The target was the small subunit of 3-isopropylmalate dehydratase.

Target sequence: MIIEGPVIKFGDKIDTDIIIPARYLKYTDPQYLAQHVMEPLDPEFYKKASKGVIIVAGKVFGMGSSREQAAIALKAAGVKAVVAESFARIFYRNAINNGLPVITLPNSTKEIDENSYVKIDVETGEILVGNKVLKGKGITGMALEILQAGGIMEYLKKMQTVNRN

Starting nanobody, numbered sequentially along its chain: EVQLVESGGGLVQAGGSLRLFCAASGFTVSSYTIAWLRQAPGKRREWVALINYVGLLVYADSVKDRFTISRDNAKNTVSLQMNSLKPEDTAIYFCARMTRLGYDLWGQGTQVTVSS

The two are predicted to dock like this:
């Protein structure tokens, strides 16, 4: 599973309330949520993400409440992957379940500049940036199968079809 | 010179109210995201409320429905109305200018002490 795109950078401790404010959670439409993702820090983020982007962030991306809408909104806006030094555990799980690759990379924000173009091998965790190869934590096993299917719901539908045949 | 200066801190009894002010000089608050953060004794600094340049208000769960952030463009200030105060709200309160990459400008902080 190979993903590539331009980078938008964020700092440390990006809270799920910052990713998608609570006022929008009464809406279930992923495209509505996408229009407001990262709005506290960048009201123009949805426009920037529309052609596909990769977020590079620091420590504990997705901290705070366990709202699945944070991962849903990021994916729906055009975020192809998030590369961060570390993730909040529940956000990491929600991202995989919603088909959003999440790659742990030591010193991510030091290693990758804003507006860089990166190429990510999700299974190996390797990240190509210019002439540099960075080694992140790859995703394997069932988690990779879920990502390849586009999320947990698509994965389960695929398993139902296989069981029938 | 670009500055943020907090005021309005003090001692208040539990259940009481207090209003903090953050005055900016050298830049226009309505063009930025301004956040209130707090640091309780022995704890890490945490954000509690913010207002961005399009007027979006965001609150941490711990202060939702008790605190109100507002902006006065004419005075170039951001304020924090704190109601139903609890002893766990005791902290040094900071205002800061927030960017995608972190905080690039800090006030000196103002002490809020909530007695039981």
């Amino acid at each position: 599973m190979i993903i590539e795109g331009p980078v938008i950078k964020f700092g440390d401790k990006i809270d799920t309330d910052i990713i998608i404010p609570a006022r929008y959670l009464k809406y279930t439409d992923p495209q509505y949520l996408a229009q407001h993702v990262m709005e506290p820090l960048d009201p123009e983020f949805y426009k920037k993400a529309s052609k596909g982007v990769i977020i590079v962030a620091g420590k504990v991306f997705g901290m705070g409440s366990s709202r699945e809408q944070a991962a849903i909104a990021l994916k729906a806006a055009g975020v192809k992957a998030v590369v961060a030094e570390s993730f909040a555990r529940i956000f990491y799980r929600n991202a995989i379940n919603n088909g959003l690759p999440v790659i742990t990379l030591p010193n991510s924000t030091k290693e990758i500049d804003e507006n860089s173009y990166v190429k990510i091998d999700v299974e190996t965790g390797e990240i190509l940036v210019g002439n540099k190869v960075l080694k992140g934590k790859g995703i394997t096993g069932m988690a990779l199968e879920i990502l390849q299917a586009g999320g947990i719901m698509e994965y389960l539908k695929k398993m139902q079809t296989v069981n029938r045949n | 010179e670009v500055q943020l200066v907090e005021s309005g801190g003090g001692l208040v009894q539990a259940g009481g109210s207090l209003r903090l002010f953050c005055a900016a000089s050298g830049f226009t608050v309505s063009s930025y995201t301004i956040a209130w953060l707090r640091q309780a004794p022995g704890k890490r600094r945490e954000w509690v409320a913010l207002i961005n340049y399009v007027g979006l208000l965001v609150y941490a769960d711990s202060v939702k429905d008790r605190f109100t952030i507002s902006r006065d463009n004419a005075k170039n200030t951001v304020s924090l109305q704190m109601n139903s105060l609890k002893p766990e709200d005791t902290a040094i309160y900071f205002c800061a200018r927030m960017t995608r990459l972190g905080y690039d400008l800090w006030g000196q902080g103002t002490q809020v002490t909530v007695s039981s």

Every structure and outcome described here was computed, and none rests on a binding measurement.

The first round introduced Asn52→Arg + Tyr59→Asn into the nanobody's CDR2, and predicted binding was far weaker. Asn52 had rested against target Pro40 and hydrogen-bonded to the backbone of target Glu39, whereas Tyr59 only grazed target Asp17. The variant had no reliable pose. A long arginine may fit poorly where a short amide reaches the backbone, but the two mutations could not be separated, and the starting design remained the incumbent.

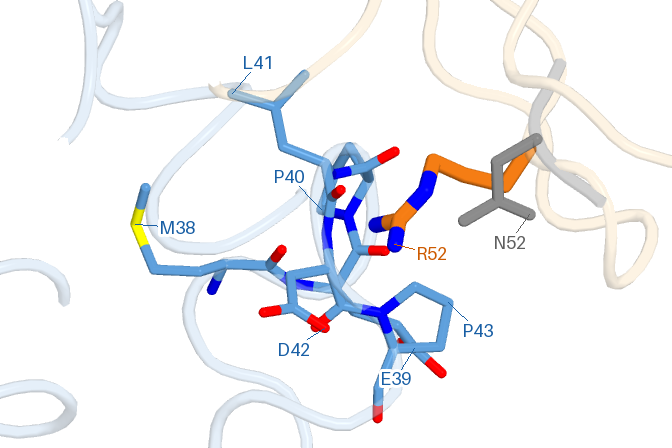
Asn52→Arg overlaid on the incumbent's pose near target Glu39 and Pro40, with the old side chain gray, the new one orange and target residues blue. Only one of the repeated predictions is pictured each time, with dashes for its possible hydrogen bonds; some don't hold up in repeat predictions, and the text doesn't count them.

Arg100→Gly, in CDR3, brought a large predicted loss. The arginine had formed salt bridges with target Asp42 and Glu114, hydrogen-bonded to the backbone of Lys9, and packed against Phe10, Leu41 and Asp42, while its own backbone bonded to that of Gly11. With glycine, no dependable complex emerged. Arg100 therefore appeared to be an anchor, despite the like charge of nearby target Lys48.

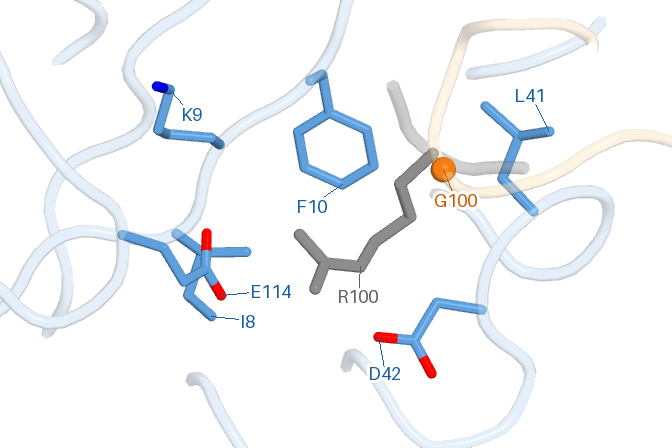
Arg100→Gly overlaid on the incumbent's pose near target Lys9, Phe10, Asp42 and Glu114.

The CDR2 mutation Val58→Thr was expected to reduce affinity. Valine had contacted target Asp17, Pro21 and Pro40; threonine kept only Pro40, and the hydrogen bond from binder Thr33 to the Pro40 backbone also disappeared. Since the two side chains have similar shapes, the likely cost was replacing a methyl with a hydroxyl beside nonpolar proline rings.

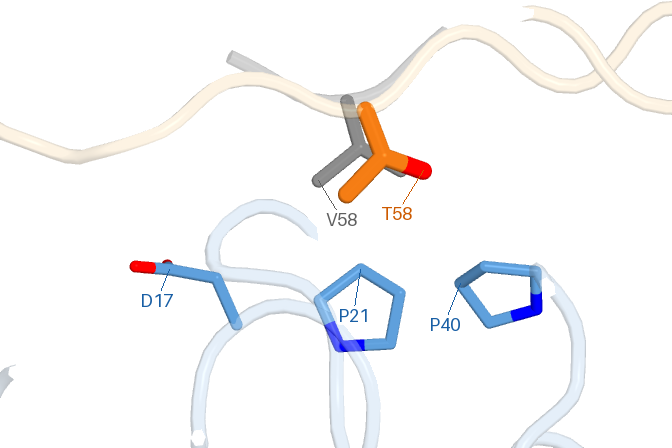
Val58→Thr with target Asp17, Pro21 and Pro40.

Next came Thr99→Phe + Leu101→Glu in CDR3, a pair the calculation strongly disfavored. Thr99 had only brushed target Leu41, while Leu101 lay against target Lys9 and Phe10. The variant could not be placed with confidence. Glutamate may have been a poor substitute for that hydrophobic packing, although the bulky phenylalanine could also have been responsible.

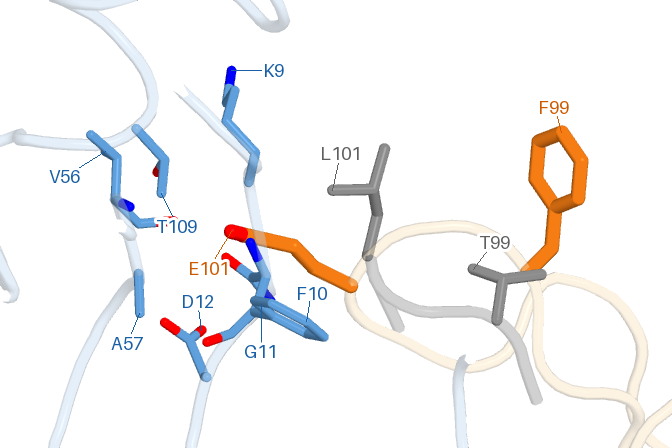
Thr99→Phe + Leu101→Glu overlaid on the incumbent's pose near target Lys9, Phe10 and Gly11.

Predicted binding was also much weaker with Asn52→Glu + Thr99→Ala, for which the pose was uncertain. The pair removed the amide that bonded to the backbone of target Glu39, along with the threonine at the edge of Leu41. As with arginine earlier, a longer, charged residue at position 52 may have spoiled a close fit, but here too it was not tested alone.

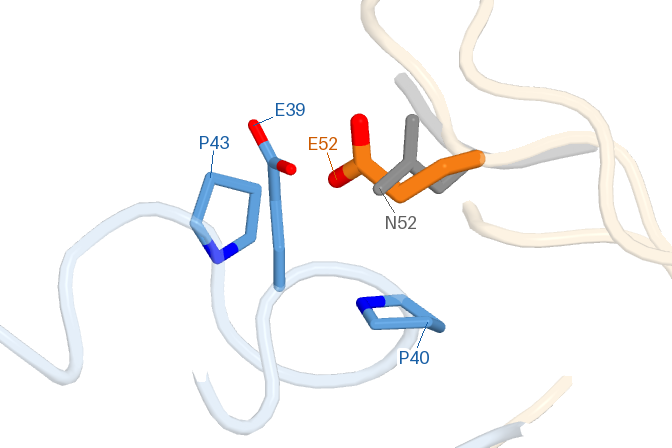
Asn52→Glu overlaid on the incumbent's pose near target Glu39, Pro40 and Pro43.

Tyr53→Ile + Val54→Arg, in CDR2, gave a predicted gain and became the incumbent. Both positions packed against target Pro43 before and after the change, and Arg54 added a salt bridge to target Glu44. Binder framework residue Trp47 also acquired a hydrogen bond to target Asp15. Arginine plausibly suited the site because its aliphatic stem could cover the proline while its charged tip reached the carboxylate, though this round did not apportion the credit.

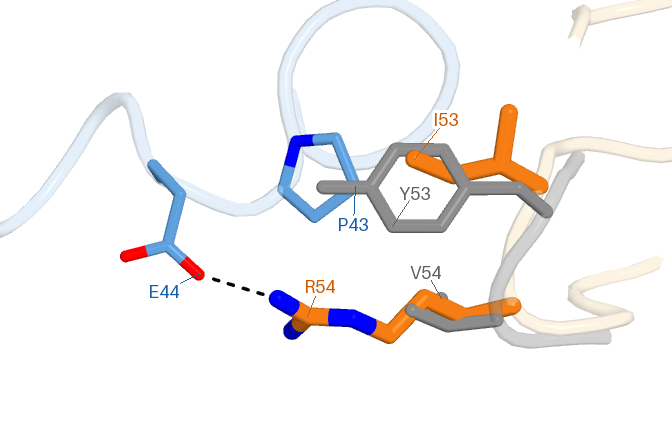
Tyr53→Ile + Val54→Arg with target Pro43 and Glu44.

On this new background, Tyr59→Ile + Leu101→Tyr was disfavored by the calculation. Position 59 lost its faint contact with target Asp17. Tyr101 still touched target Lys9 and gained a hydrogen bond to Glu114, but gave up the packing on Phe10. The hydrogen bonds from binder Trp47 to Asp15 and from Arg100 to the Lys9 backbone were also lost, so the new polar contact may have come at the expense of a better fit.

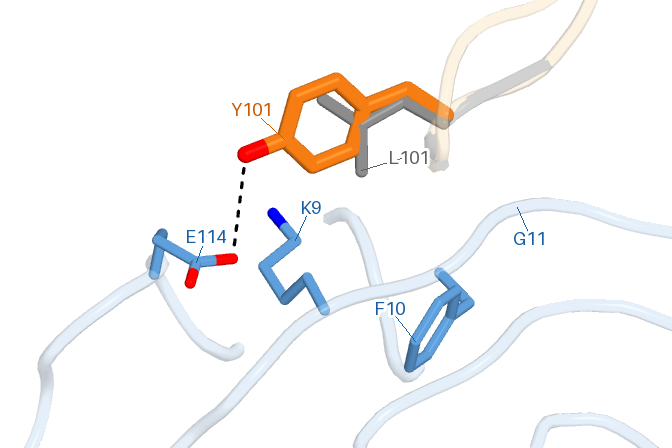
Leu101→Tyr with target Lys9, Phe10, Gly11 and Glu114.

Thr99→Met, tested alone, produced a predicted loss. Methionine made the same marginal contact with target Leu41 as threonine. Elsewhere, binder Trp47 lost its bond to Asp15, Leu50 its packing on Ile18, and Arg100 its packing on Asp42. These indirect effects suggested that Thr99 helps to shape CDR3 and thereby seat the nanobody.

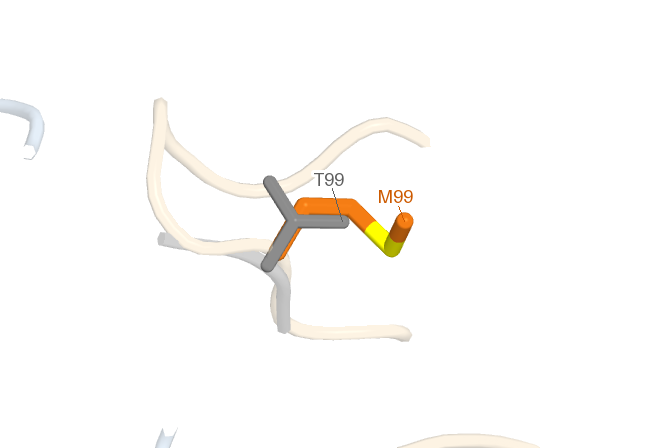
Close-up of Thr99→Met, with no target residue near enough to be drawn.

Thr99→Val + Arg100→Trp was expected to reduce affinity sharply, and it yielded no convincing pose. Tryptophan offered ample surface for target Phe10 and Leu41, but no positive charge for the neighboring acidic residues. Bulk alone was thus probably insufficient at position 100, although the change at 99 may have contributed.

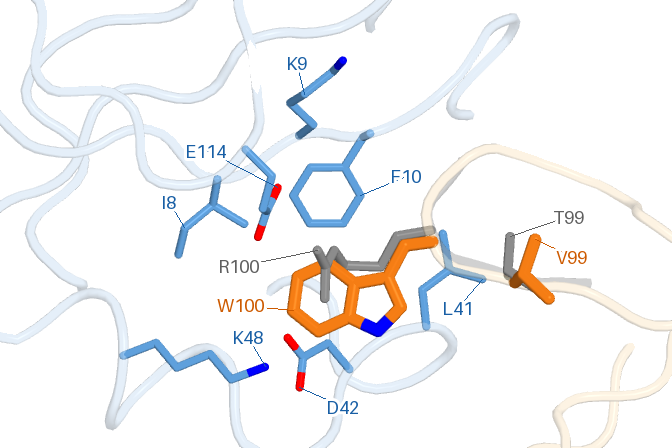
Thr99→Val + Arg100→Trp overlaid on the incumbent's pose near target Phe10, Leu41, Asp42 and Glu114.

With Leu56→Tyr + Arg100→Lys, the predicted loss was again large. Leu56, in CDR2, had packed against target Arg23, Glu39 and Pro40, and the variant had no trustworthy pose. Lysine preserved the charge at position 100 but lacked the flat guanidinium group that can engage several partners at once. Either that difference or crowding by the tyrosine might explain the result.

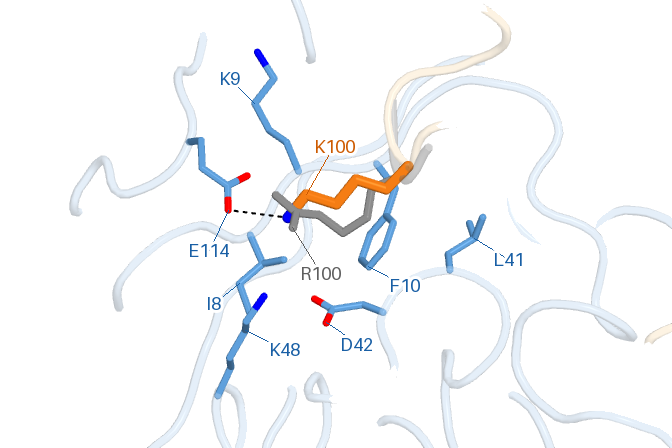
Arg100→Lys with target Lys9, Phe10, Asp42 and Glu114.

The calculation heavily disfavored Arg54→Ile + Thr99→Gln. Isoleucine stayed in contact with target Pro43 but could not form the salt bridge to Glu44, while glutamine, like threonine, scarcely reached Leu41. The missing ion pair probably mattered, although the contacts did not fully account for the size of the effect.

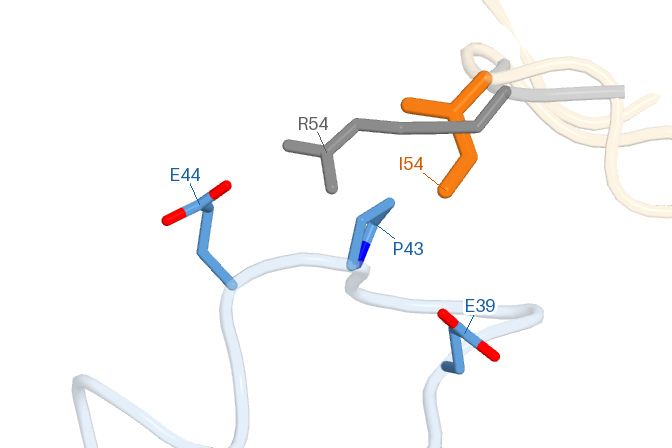
Arg54→Ile with target Glu39, Pro43 and Glu44.

Predicted binding weakened with Leu50→Pro in CDR2. Leucine had spanned target Ile18 and Pro40, whereas proline made only glancing contact with Ile18, and the bond from binder Trp47 to Asp15 was lost. Proline was probably too short to fill this hydrophobic space, and its ring may also have strained the backbone.

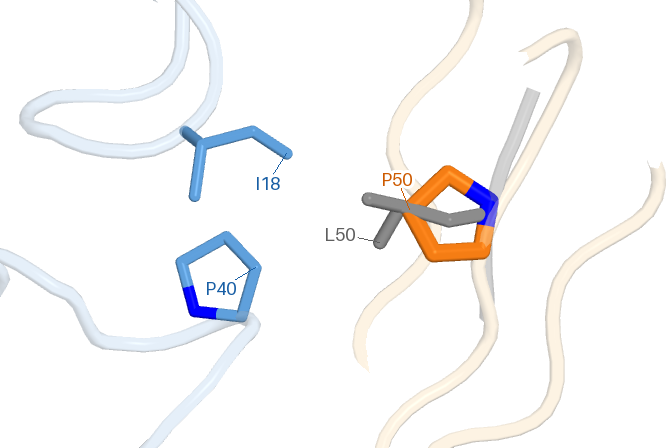
Leu50→Pro with target Ile18 and Pro40.

Thr33→Met + Leu56→Lys led to a large predicted loss, with no well-defined complex. Thr33, in CDR1, had hydrogen-bonded to the backbone of target Pro40. Methionine may have been too long for that space, and lysine would have put a positive charge near target Arg23 in place of leucine's packing. Neither explanation was tested separately.

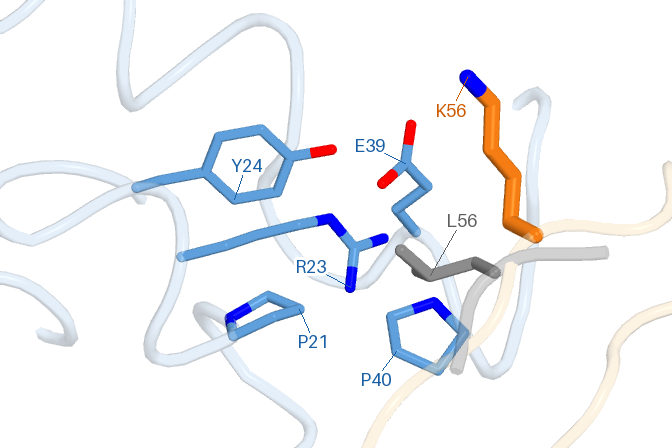
Leu56→Lys with target Pro21, Arg23, Tyr24, Glu39 and Pro40.

The single mutation Arg54→Leu was expected to reduce affinity. Leucine retained the packing on target Pro43 but lost the salt bridge to Glu44. This isolated position 54 and supported the inference that arginine's charge added something that valine, isoleucine and leucine could not supply.

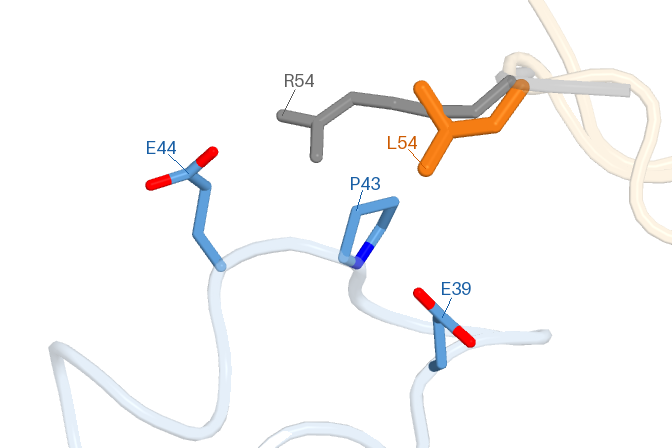
Arg54→Leu with target Glu39, Pro43 and Glu44.

Thr33→Val was expected to enhance affinity, and it became the incumbent. Valine gave up the hydrogen bond to the backbone of target Pro40 and touched that residue only lightly. Binder Trp47 also lost its bond to Asp15, and Val58 its packing on Pro21. The contacts did not explain the gain, though they implied that neither hydrogen bond was essential.

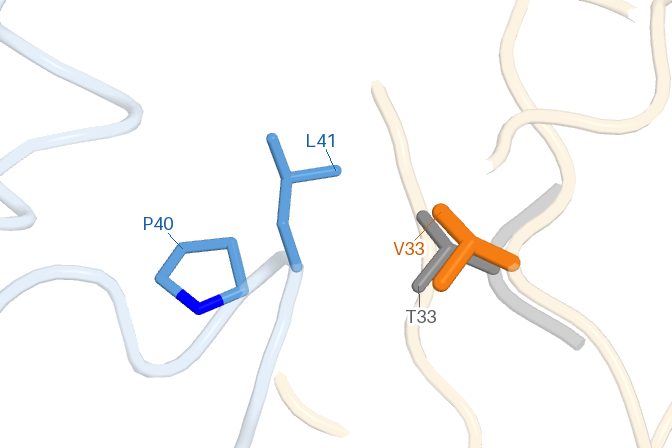
Thr33→Val with target Pro40 and Leu41.

The best design overall carried Thr33→Val + Tyr53→Ile + Val54→Arg. Its interface was modelled with confidence, and its predicted binding was far stronger than that of the starting nanobody.

Final sequence: EVQLVESGGGLVQAGGSLRLFCAASGFTVSSYVIAWLRQAPGKRREWVALINIRGLLVYADSVKDRFTISRDNAKNTVSLQMNSLKPEDTAIYFCARMTRLGYDLWGQGTQVTVSS

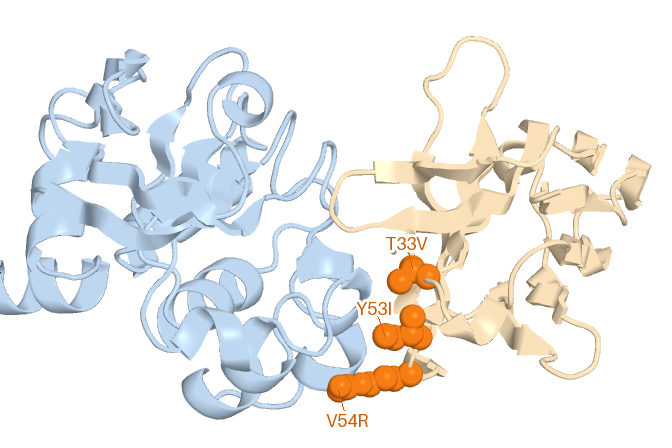
The final complex, with the target pale blue, the binder pale orange and the side chains that differ from the start as orange spheres.

For this target, the predictions favored hydrophobic packing flanked by two arginines. Binder Arg100 reached target Glu114 and the Lys9 backbone while lying against Phe10, Leu41 and Asp42, and binder Arg54 paired with Glu44 beside Pro43. Between and around them, binder Leu50, Leu56 and Val58 covered target Pro40, Trp47 and Leu50 met Ile18, Ile53 met Pro43, Met98 met Leu41, and Leu101 met Lys9 and Phe10. Position 33 fared best with a small nonpolar residue. The calculations also favored keeping the short amide of Asn52 and the inconspicuous Thr99, although much of that evidence came from paired mutations. They argued against replacing either arginine, shortening Leu50 to proline or making Val58 polar and, less conclusively, against charged or aromatic residues in place of Leu56 and Leu101.